Target, CARD domain-containing protein: MKRLSCVSTPSSVPHPANTSIPTGQGFINKHRMDLEMRLGLLQPILMCLHHQRVLKDQEREEVVSQPTKTKQIQTLLDMVVKKGARAQDHFYRALKEADPYLVEDLEEKTSCPEQAGV

Starting minibinder: GRERKERRLRRAIRTYNNFQRVVYRVIRRLRRRGGEDSEAAIERAFRIYKVANNALDAYLYIMYRNEDPPDDFRRFLRLIRELRRRARRLA

Here is the predicted structure of the unmutated complex.
Amino acid sequence: MKRLSCVSTPSSVPHPANTSIPTGQGFINKHRMDLEMRLGLLQPILMCLHHQRVLKDQEREEVVSQPTKTKQIQTLLDMVVKKGARAQDHFYRALKEADPYLVEDLEEKTSCPEQAGV
Amino acid sequence: GRERKERRLRRAIRTYNNFQRVVYRVIRRLRRRGGEDSEAAIERAFRIYKVANNALDAYLYIMYRNEDPPDDFRRFLRLIRELRRRARRLA
């Protein structure tokens, strides 16, 4: 069960911090509106970010304490962006694990078609 | 106990992952088909998806914050399976 591993695994083994691509750094800013409207899975992402020490317990509590899902998402995205490129890469990885189809869908909208590579 | 909670959590996640796969397969099929009817169906698929996501998030929130949580496992599974059926009808 590789997807949602931060949720299902009883072990607290950290994920490897190896990322050679800054794919997460621009991803949130580029897709901000779509993420705010379509992102619904916060708990798996929060758990992953805590495992990777991107978020502290108090920061997770700040997110979940917001009165609406939209405000929770906005708060999380603002925190991640403010924390910098490494945090954004971890967010991208966590999102891809939680909702790989959302990520694939968003990236198809913004990537050059294969025909453009002709 | 703890083992039962873990088994149910894994099954809930597995059932949700299957639903997620189905919804996006439906959305992709509708996008290839095109047209006004397909666009309306895509919007319905995204609404179905949002309901399911909120349900999983609520279920996980309760399960993780309580050592002995109320177990909505059967209710959650029924909801996800119904939403999967509704999504399949769109395409």

None of these binders was made or assayed, so all structures and binding effects are predictions.

## Round 1: E6Q+F46S+Y49N

In the starting binder, F46 rested against target R38, Y49 hydrogen-bonded to target D99, and E6 had no steady partner. Predicted binding after E6Q+F46S+Y49N was greatly reduced. S46 only grazed target Y101, N49 hardly reached D99, and binder Q20 lost its hydrogen bond to the target A98 backbone. Shortening two aromatic side chains probably left gaps, though their effects were not separated.

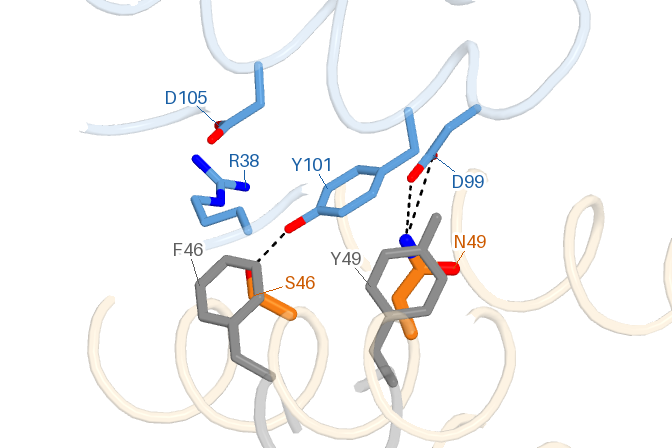
Y49N and F46S near target R38, D99 and Y101, with old side chains in gray, new ones in orange and target residues in blue. The close-ups each come from a single predicted structure, whose polar contacts are dashed; only those that persist from model to model count as bonds in the text.

## Round 2: Y24K+Y61V

Binder Y24 lay against target Y101, and Y61 against target Q43 and V64. The Y24K+Y61V mutant was expected to bind far less avidly than the starting design. K24 left Y101 and just brushed target E104, while V61 kept only Q43. Binder Y64 gained a hydrogen bond to target R60, apparently too little to offset the lost aromatic packing.

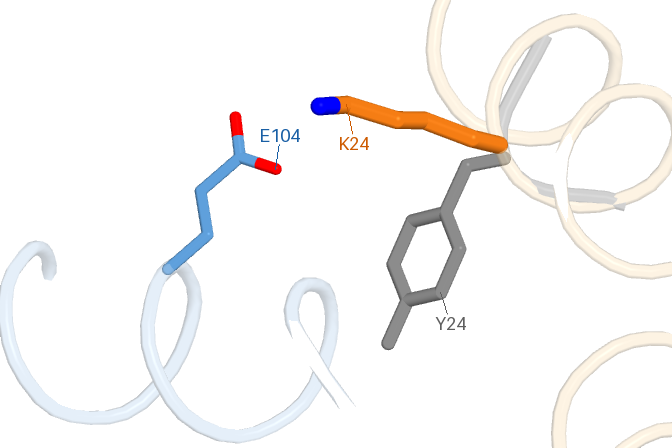
Y24K near target E104, with the old binder laid onto the new pose.

## Round 3: E6L+L9N+L60V

Binder L60 sat against target V7, Q43 and P44, L9 lightly touched V7, and E6 made no lasting contact. As a variant of the starting design, E6L+L9N+L60V was a much weaker predicted binder. It could not be placed reliably on the target, so no new contacts explained the result.

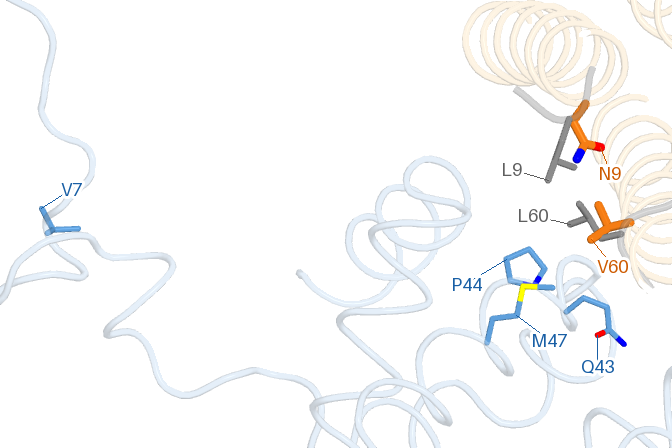
L60V and L9N with target V7, Q43, P44 and M47.

## Round 4: Y49H

This mutation changed only the binder tyrosine that packed against and hydrogen-bonded to target D99. Modelling suggested that Y49H severely hindered recognition of the target. H49 scarcely met D99, and binder N17 and Q20 lost their hydrogen bonds to target R3. Histidine was probably too short to reach the carboxylate as the tyrosine hydroxyl had.

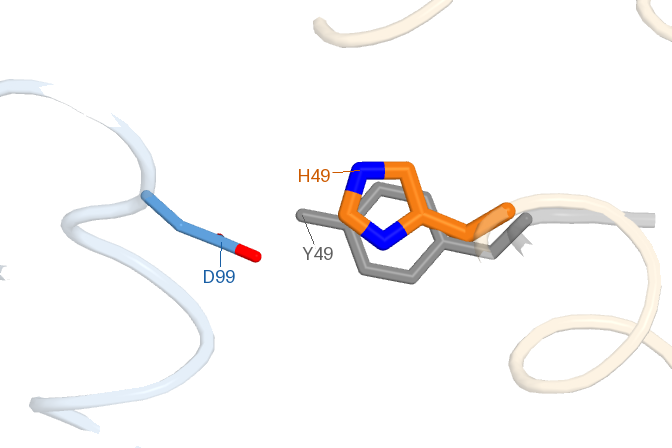
Y49H beside target D99.

## Round 5: Y64E

Binder Y64, on helix 2, contacted target V7 and M47 and hydrogen-bonded to the V7 backbone. With Y64E in place, the target was predicted to be engaged better than by the starting design, making this the best design so far. E64 gave up V7, stayed against M47 and formed a salt bridge with target R60, while binder N54 gained a hydrogen bond to target K69. The new charge pair likely outweighed the lost contacts.

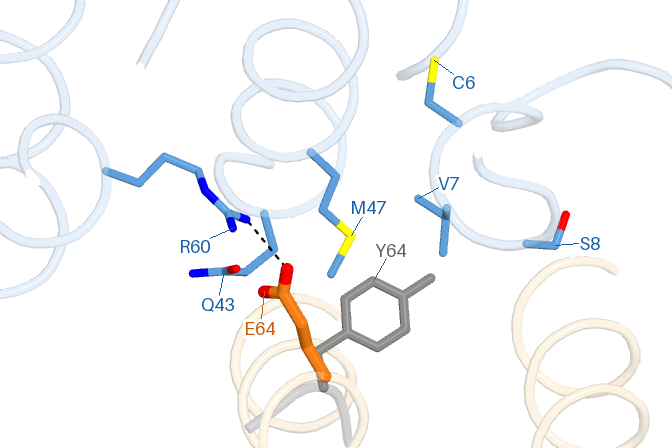
Y64E among target V7, M47 and R60.

## Round 6: Y24H

In the Y64E design, binder Y24 on helix 1 leaned on target Y101. Taking on Y24H brought a computed loss of binding. H24 still met Y101, but binder F46 came away from target R38. The smaller, more polar ring may have covered this patch less well.

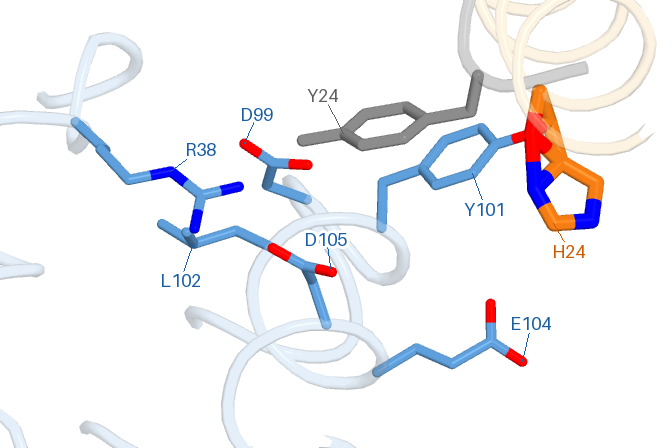
Y24H with target R38, Y101 and nearby residues.

## Round 7: E6D+R21K+N53L

Binder N53 lay against target loop residues G40 and L41, R21 grazed target Y101, and E6 had no regular contact. Modelled binding after E6D+R21K+N53L fell sharply. L53 kept the loop contacts, and neither D6 nor K21 held the target. Binder Y16 lost L41, and Q20 lost its bond to the target A98 backbone. Leucine may have disturbed the fit around the loop, but no mutation was tested alone.

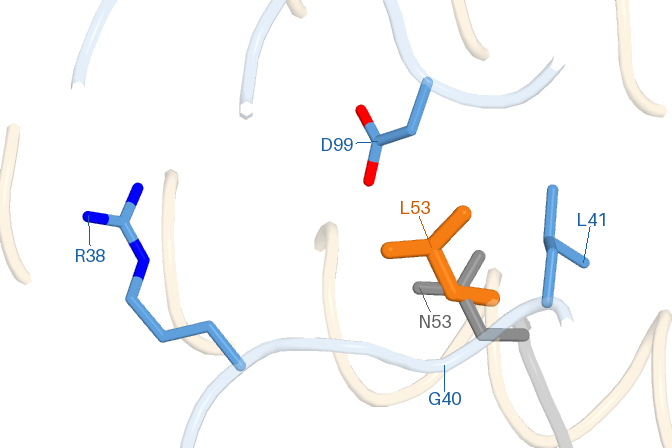
N53L beside target G40 and L41.

## Round 8: Y24T

Threonine replaced the binder ring that rested on target Y101. The Y24T mutant was predicted to bind much less avidly than the best design so far. T24 still touched Y101, so the contacts alone did not explain the drop. A short, branched side chain probably offered less surface than a ring, and threonine also suits helices poorly.

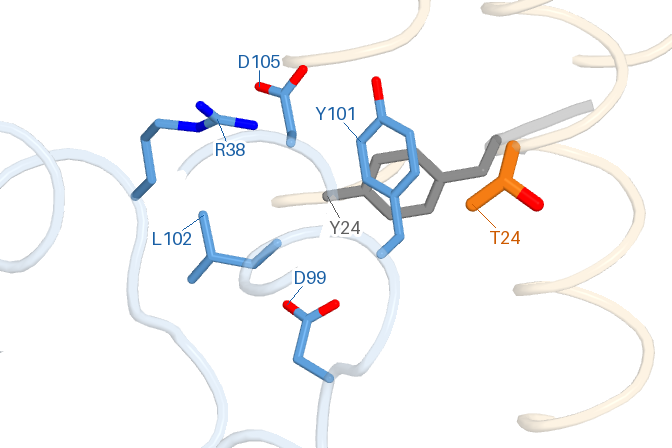
Y24T near target D99, Y101 and L102.

## Round 9: Y24F

This mutation removed just the hydroxyl from binder Y24, the partner of target Y101. As a variant of the best design so far, Y24F was a weaker binder in the predictions. F24 stayed on Y101 and binder L9 settled against target V7, but Q20 lost its bond to the target A98 backbone. The hydroxyl had no hydrogen bond to the target, though it may have suited the polar surroundings.

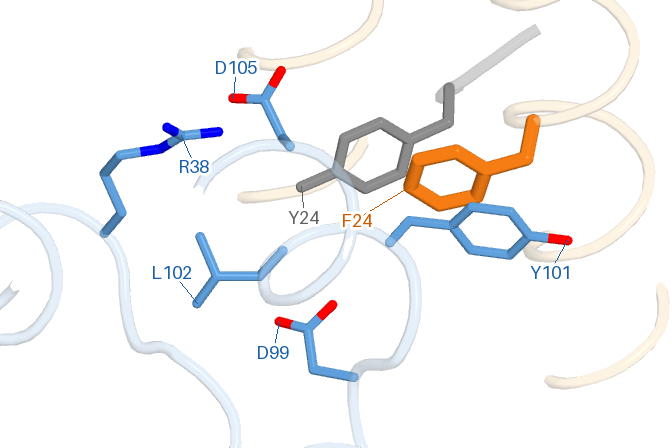
Y24F with target R38, D99, Y101 and D105.

## Round 10: Y24K

Lysine again replaced the binder tyrosine facing target Y101, this time alone. The model suggested that Y24K strongly impaired recognition. K24 lay along Y101 and made a backbone hydrogen bond with it, but brought its positive charge close to target R3. Binder Y16 shifted from target L41 to L4, Q20 lost its bond to target A98, and R31 lost its salt bridge with target D105. Repulsion and the missing ring plausibly both contributed.

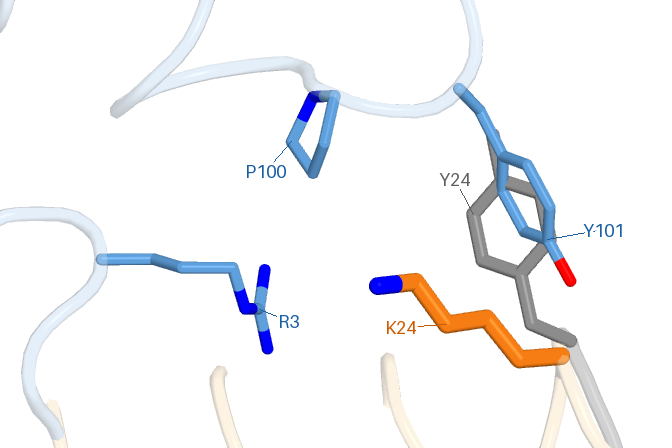
Y24K near target R3, P100 and Y101, with the old binder laid onto the new pose.

## Round 11: Q20W

Binder Q20 hydrogen-bonded to the target A98 backbone and nestled against target Y101. With Q20W in place, the target was expected to be engaged far worse than by the best design so far. No dependable bound arrangement emerged. Tryptophan was probably too bulky here and unable to reproduce the amide's hydrogen bond.

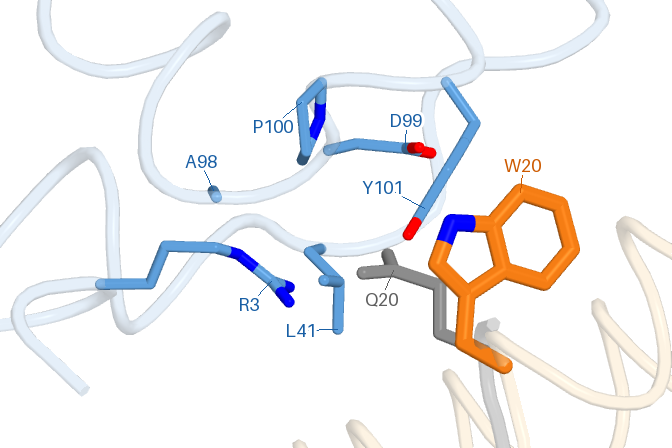
Q20W near target A98, D99 and Y101, with the variant laid onto the earlier design's pose.

## Round 12: Y24F+Y49Q

Binder Y24 contacted target Y101, and Y49 hydrogen-bonded to target D99. Adopting Y24F+Y49Q resulted in a large predicted loss of binding. F24 kept Y101, but Q49 made only glancing contact with D99. Since Y24F alone had cost less, the weakened hold on D99 likely accounted for the difference.

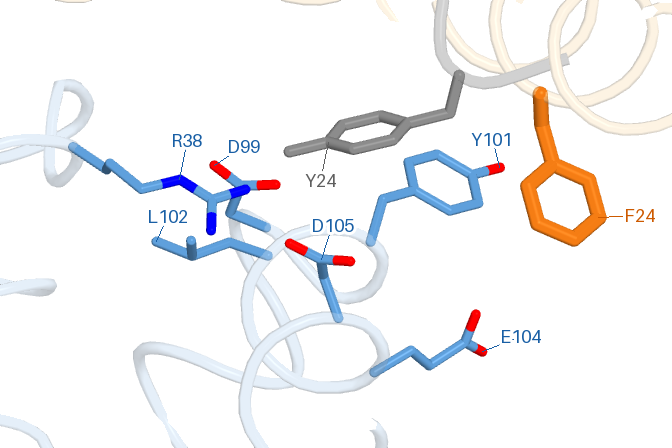
Y24F amid target D99, Y101 and their neighbours.

## Round 13: Y24H+Y49K

The same two binder tyrosines, partners of target Y101 and D99, became histidine and lysine. Computed binding after Y24H+Y49K improved, and both mutations joined Y64E in the best design so far. H24 remained against Y101 and K49 formed a salt bridge with D99, although binder F46 lost target R38. Y24H alone had been unfavorable, which pointed to Y49K as the source of the gain. Lysine seemed to have both the reach and the charge for D99.

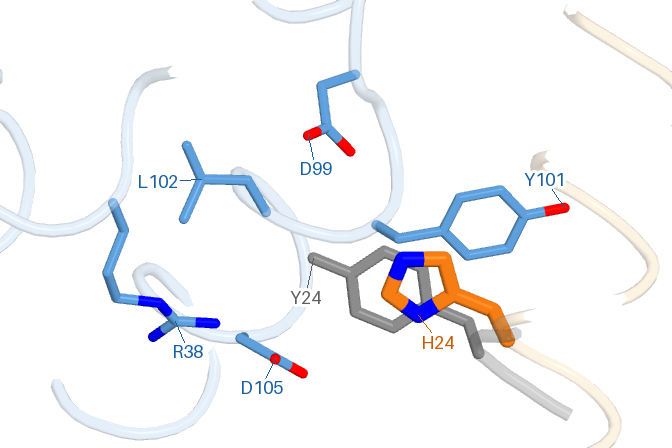
Y24H alongside target R38, D99 and Y101.

## Round 14: R31V+R65K

Binder R31 formed a salt bridge with target D105, and R65 another with target E61. The R31V+R65K mutant was expected to bind far less avidly than the best design so far. Its position on the target was too uncertain to assign contacts. Valine removed a charge that lysine would have kept, making R31V a plausible but unproven cause.

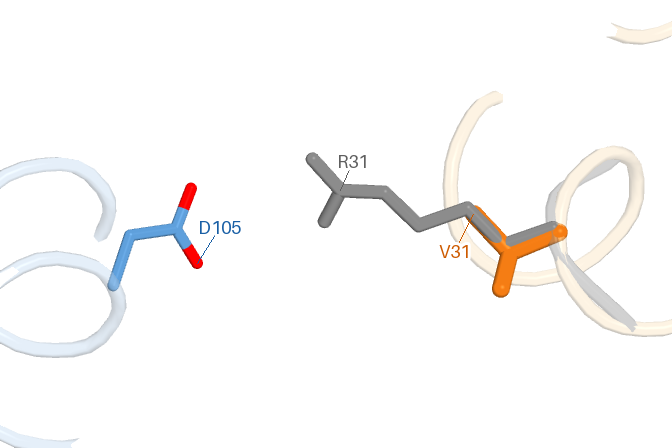
R31V near target D105, with the variant laid onto the earlier design's pose.

## Round 15: I13A+R65E

Binder I13 sat against target L4 and V7, while R65 paired with target E61. As a variant of the best design so far, I13A+R65E was predicted to be about equally effective, and it was not carried forward. A13 only skimmed V7, and E65 had no stable contact. Both original interactions seemed dispensable, unless the two mutations offset each other.

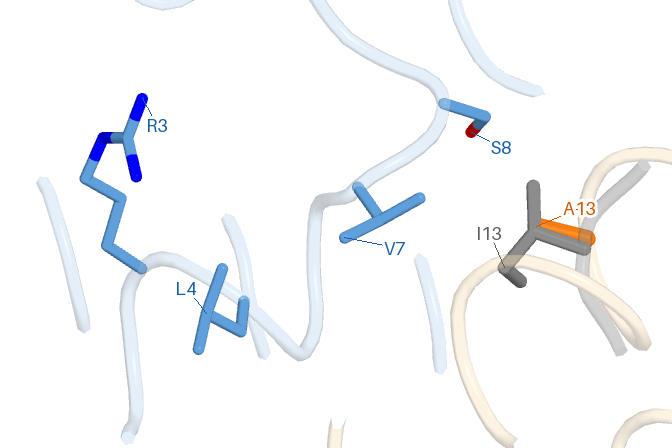
I13A beside target L4 and V7.

## Round 16: R21G+L56T+E64M

Binder R21 brushed target Y101, L56 rested on target L41, and E64 paired with target R60. Modelling indicated that R21G+L56T+E64M hindered recognition. G21 and T56 kept similar contacts, while M64 lay against target M47 without the salt bridge. Binder Q20 gained a hydrogen bond to target D99, but N17 and N54 lost theirs to target R3 and K69. The missing charge pair could have been responsible, as could helices weakened by glycine and threonine.

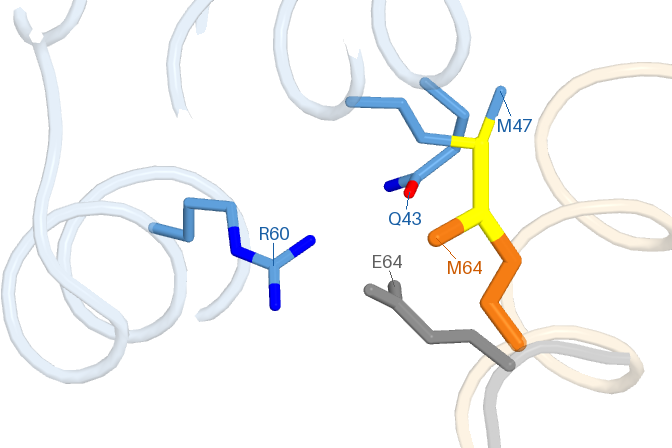
E64M with target Q43, M47 and R60.

## Round 17: L9F+N17K+D57N

Binder L9 grazed target V7 and S8, and N17 hydrogen-bonded to target R3. Binder D57 bonded to the backbone of target L42 and Q43 and formed a salt bridge with target K69. With L9F+N17K+D57N in place, the target was predicted to be engaged better than by the best design so far, and all three were kept.

F9 packed against target M47, and K17 hydrogen-bonded to the backbone of target E97 and A98. N57 lost the salt bridge but kept both backbone bonds and added one to target G40, as an amide can donate as well as accept. Several contacts with target R3 and V7 disappeared. Trading these for a closer hold on the helical region may have helped, though no single mutation could be credited.

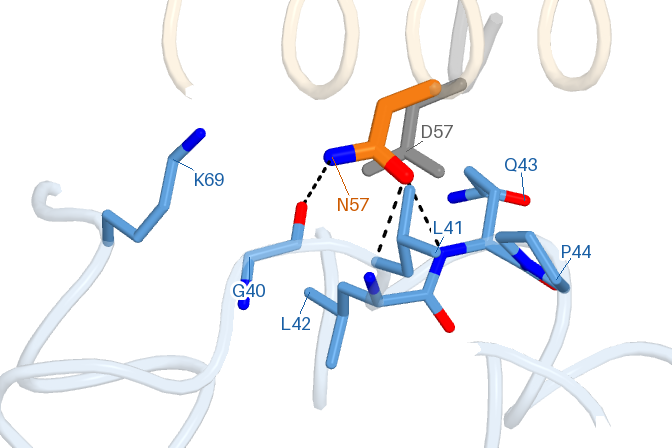
D57N with target G40, L42, Q43 and K69.

## The resulting design

The best design overall carried L9F+N17K+Y24H+Y49K+D57N+Y64E. It was predicted to bind far better than the start, with a confidently modelled interface.

Final sequence: GRERKERRFRRAIRTYKNFQRVVHRVIRRLRRRGGEDSEAAIERAFRIKKVANNALNAYLYIMERNEDPPDDFRRFLRLIRELRRRARRLA

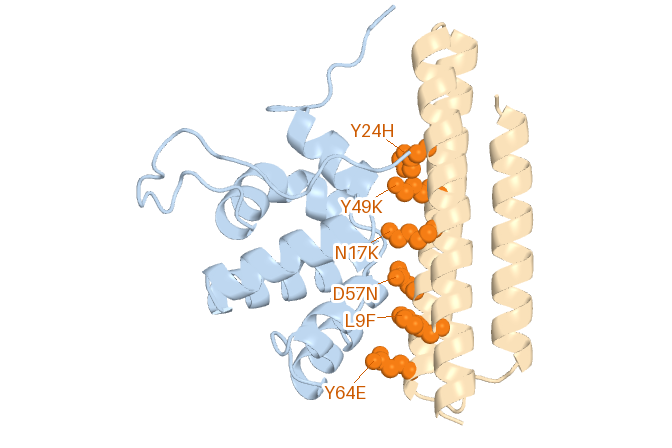
The final complex, with the target in pale blue, the binder in pale orange and the mutated side chains as orange spheres.

## What the target wants from a binder

On binder helix 2, the predictions favored complementary charges: lysine at 49 for target D99 and glutamate at 64 for target R60. Between them, N53 and N57 fitted the target loop at G40 and L41, N54 hydrogen-bonded to target K69, and L60 supplied nonpolar packing against target Q43, P44 and M47.

On binder helix 1, they favored a ring at 24 against target Y101, with tyrosine best in direct comparisons and histidine workable alongside K49. Glutamine at 20 and lysine at 17 offered hydrogen bonds to the target backbone around A98, while aromatic F9 and Y16 covered target M47 and L41. Contacts with target L4, V7 and E61 appeared less important.

The predictions argued against threonine or lysine at binder position 24, tryptophan at 20, and neutral residues at 49 too short to hold target D99. Mutations such as R31V, F46S, N53L, L60V and Y61V also warranted caution, although they fared poorly only in combinations and were never tried alone.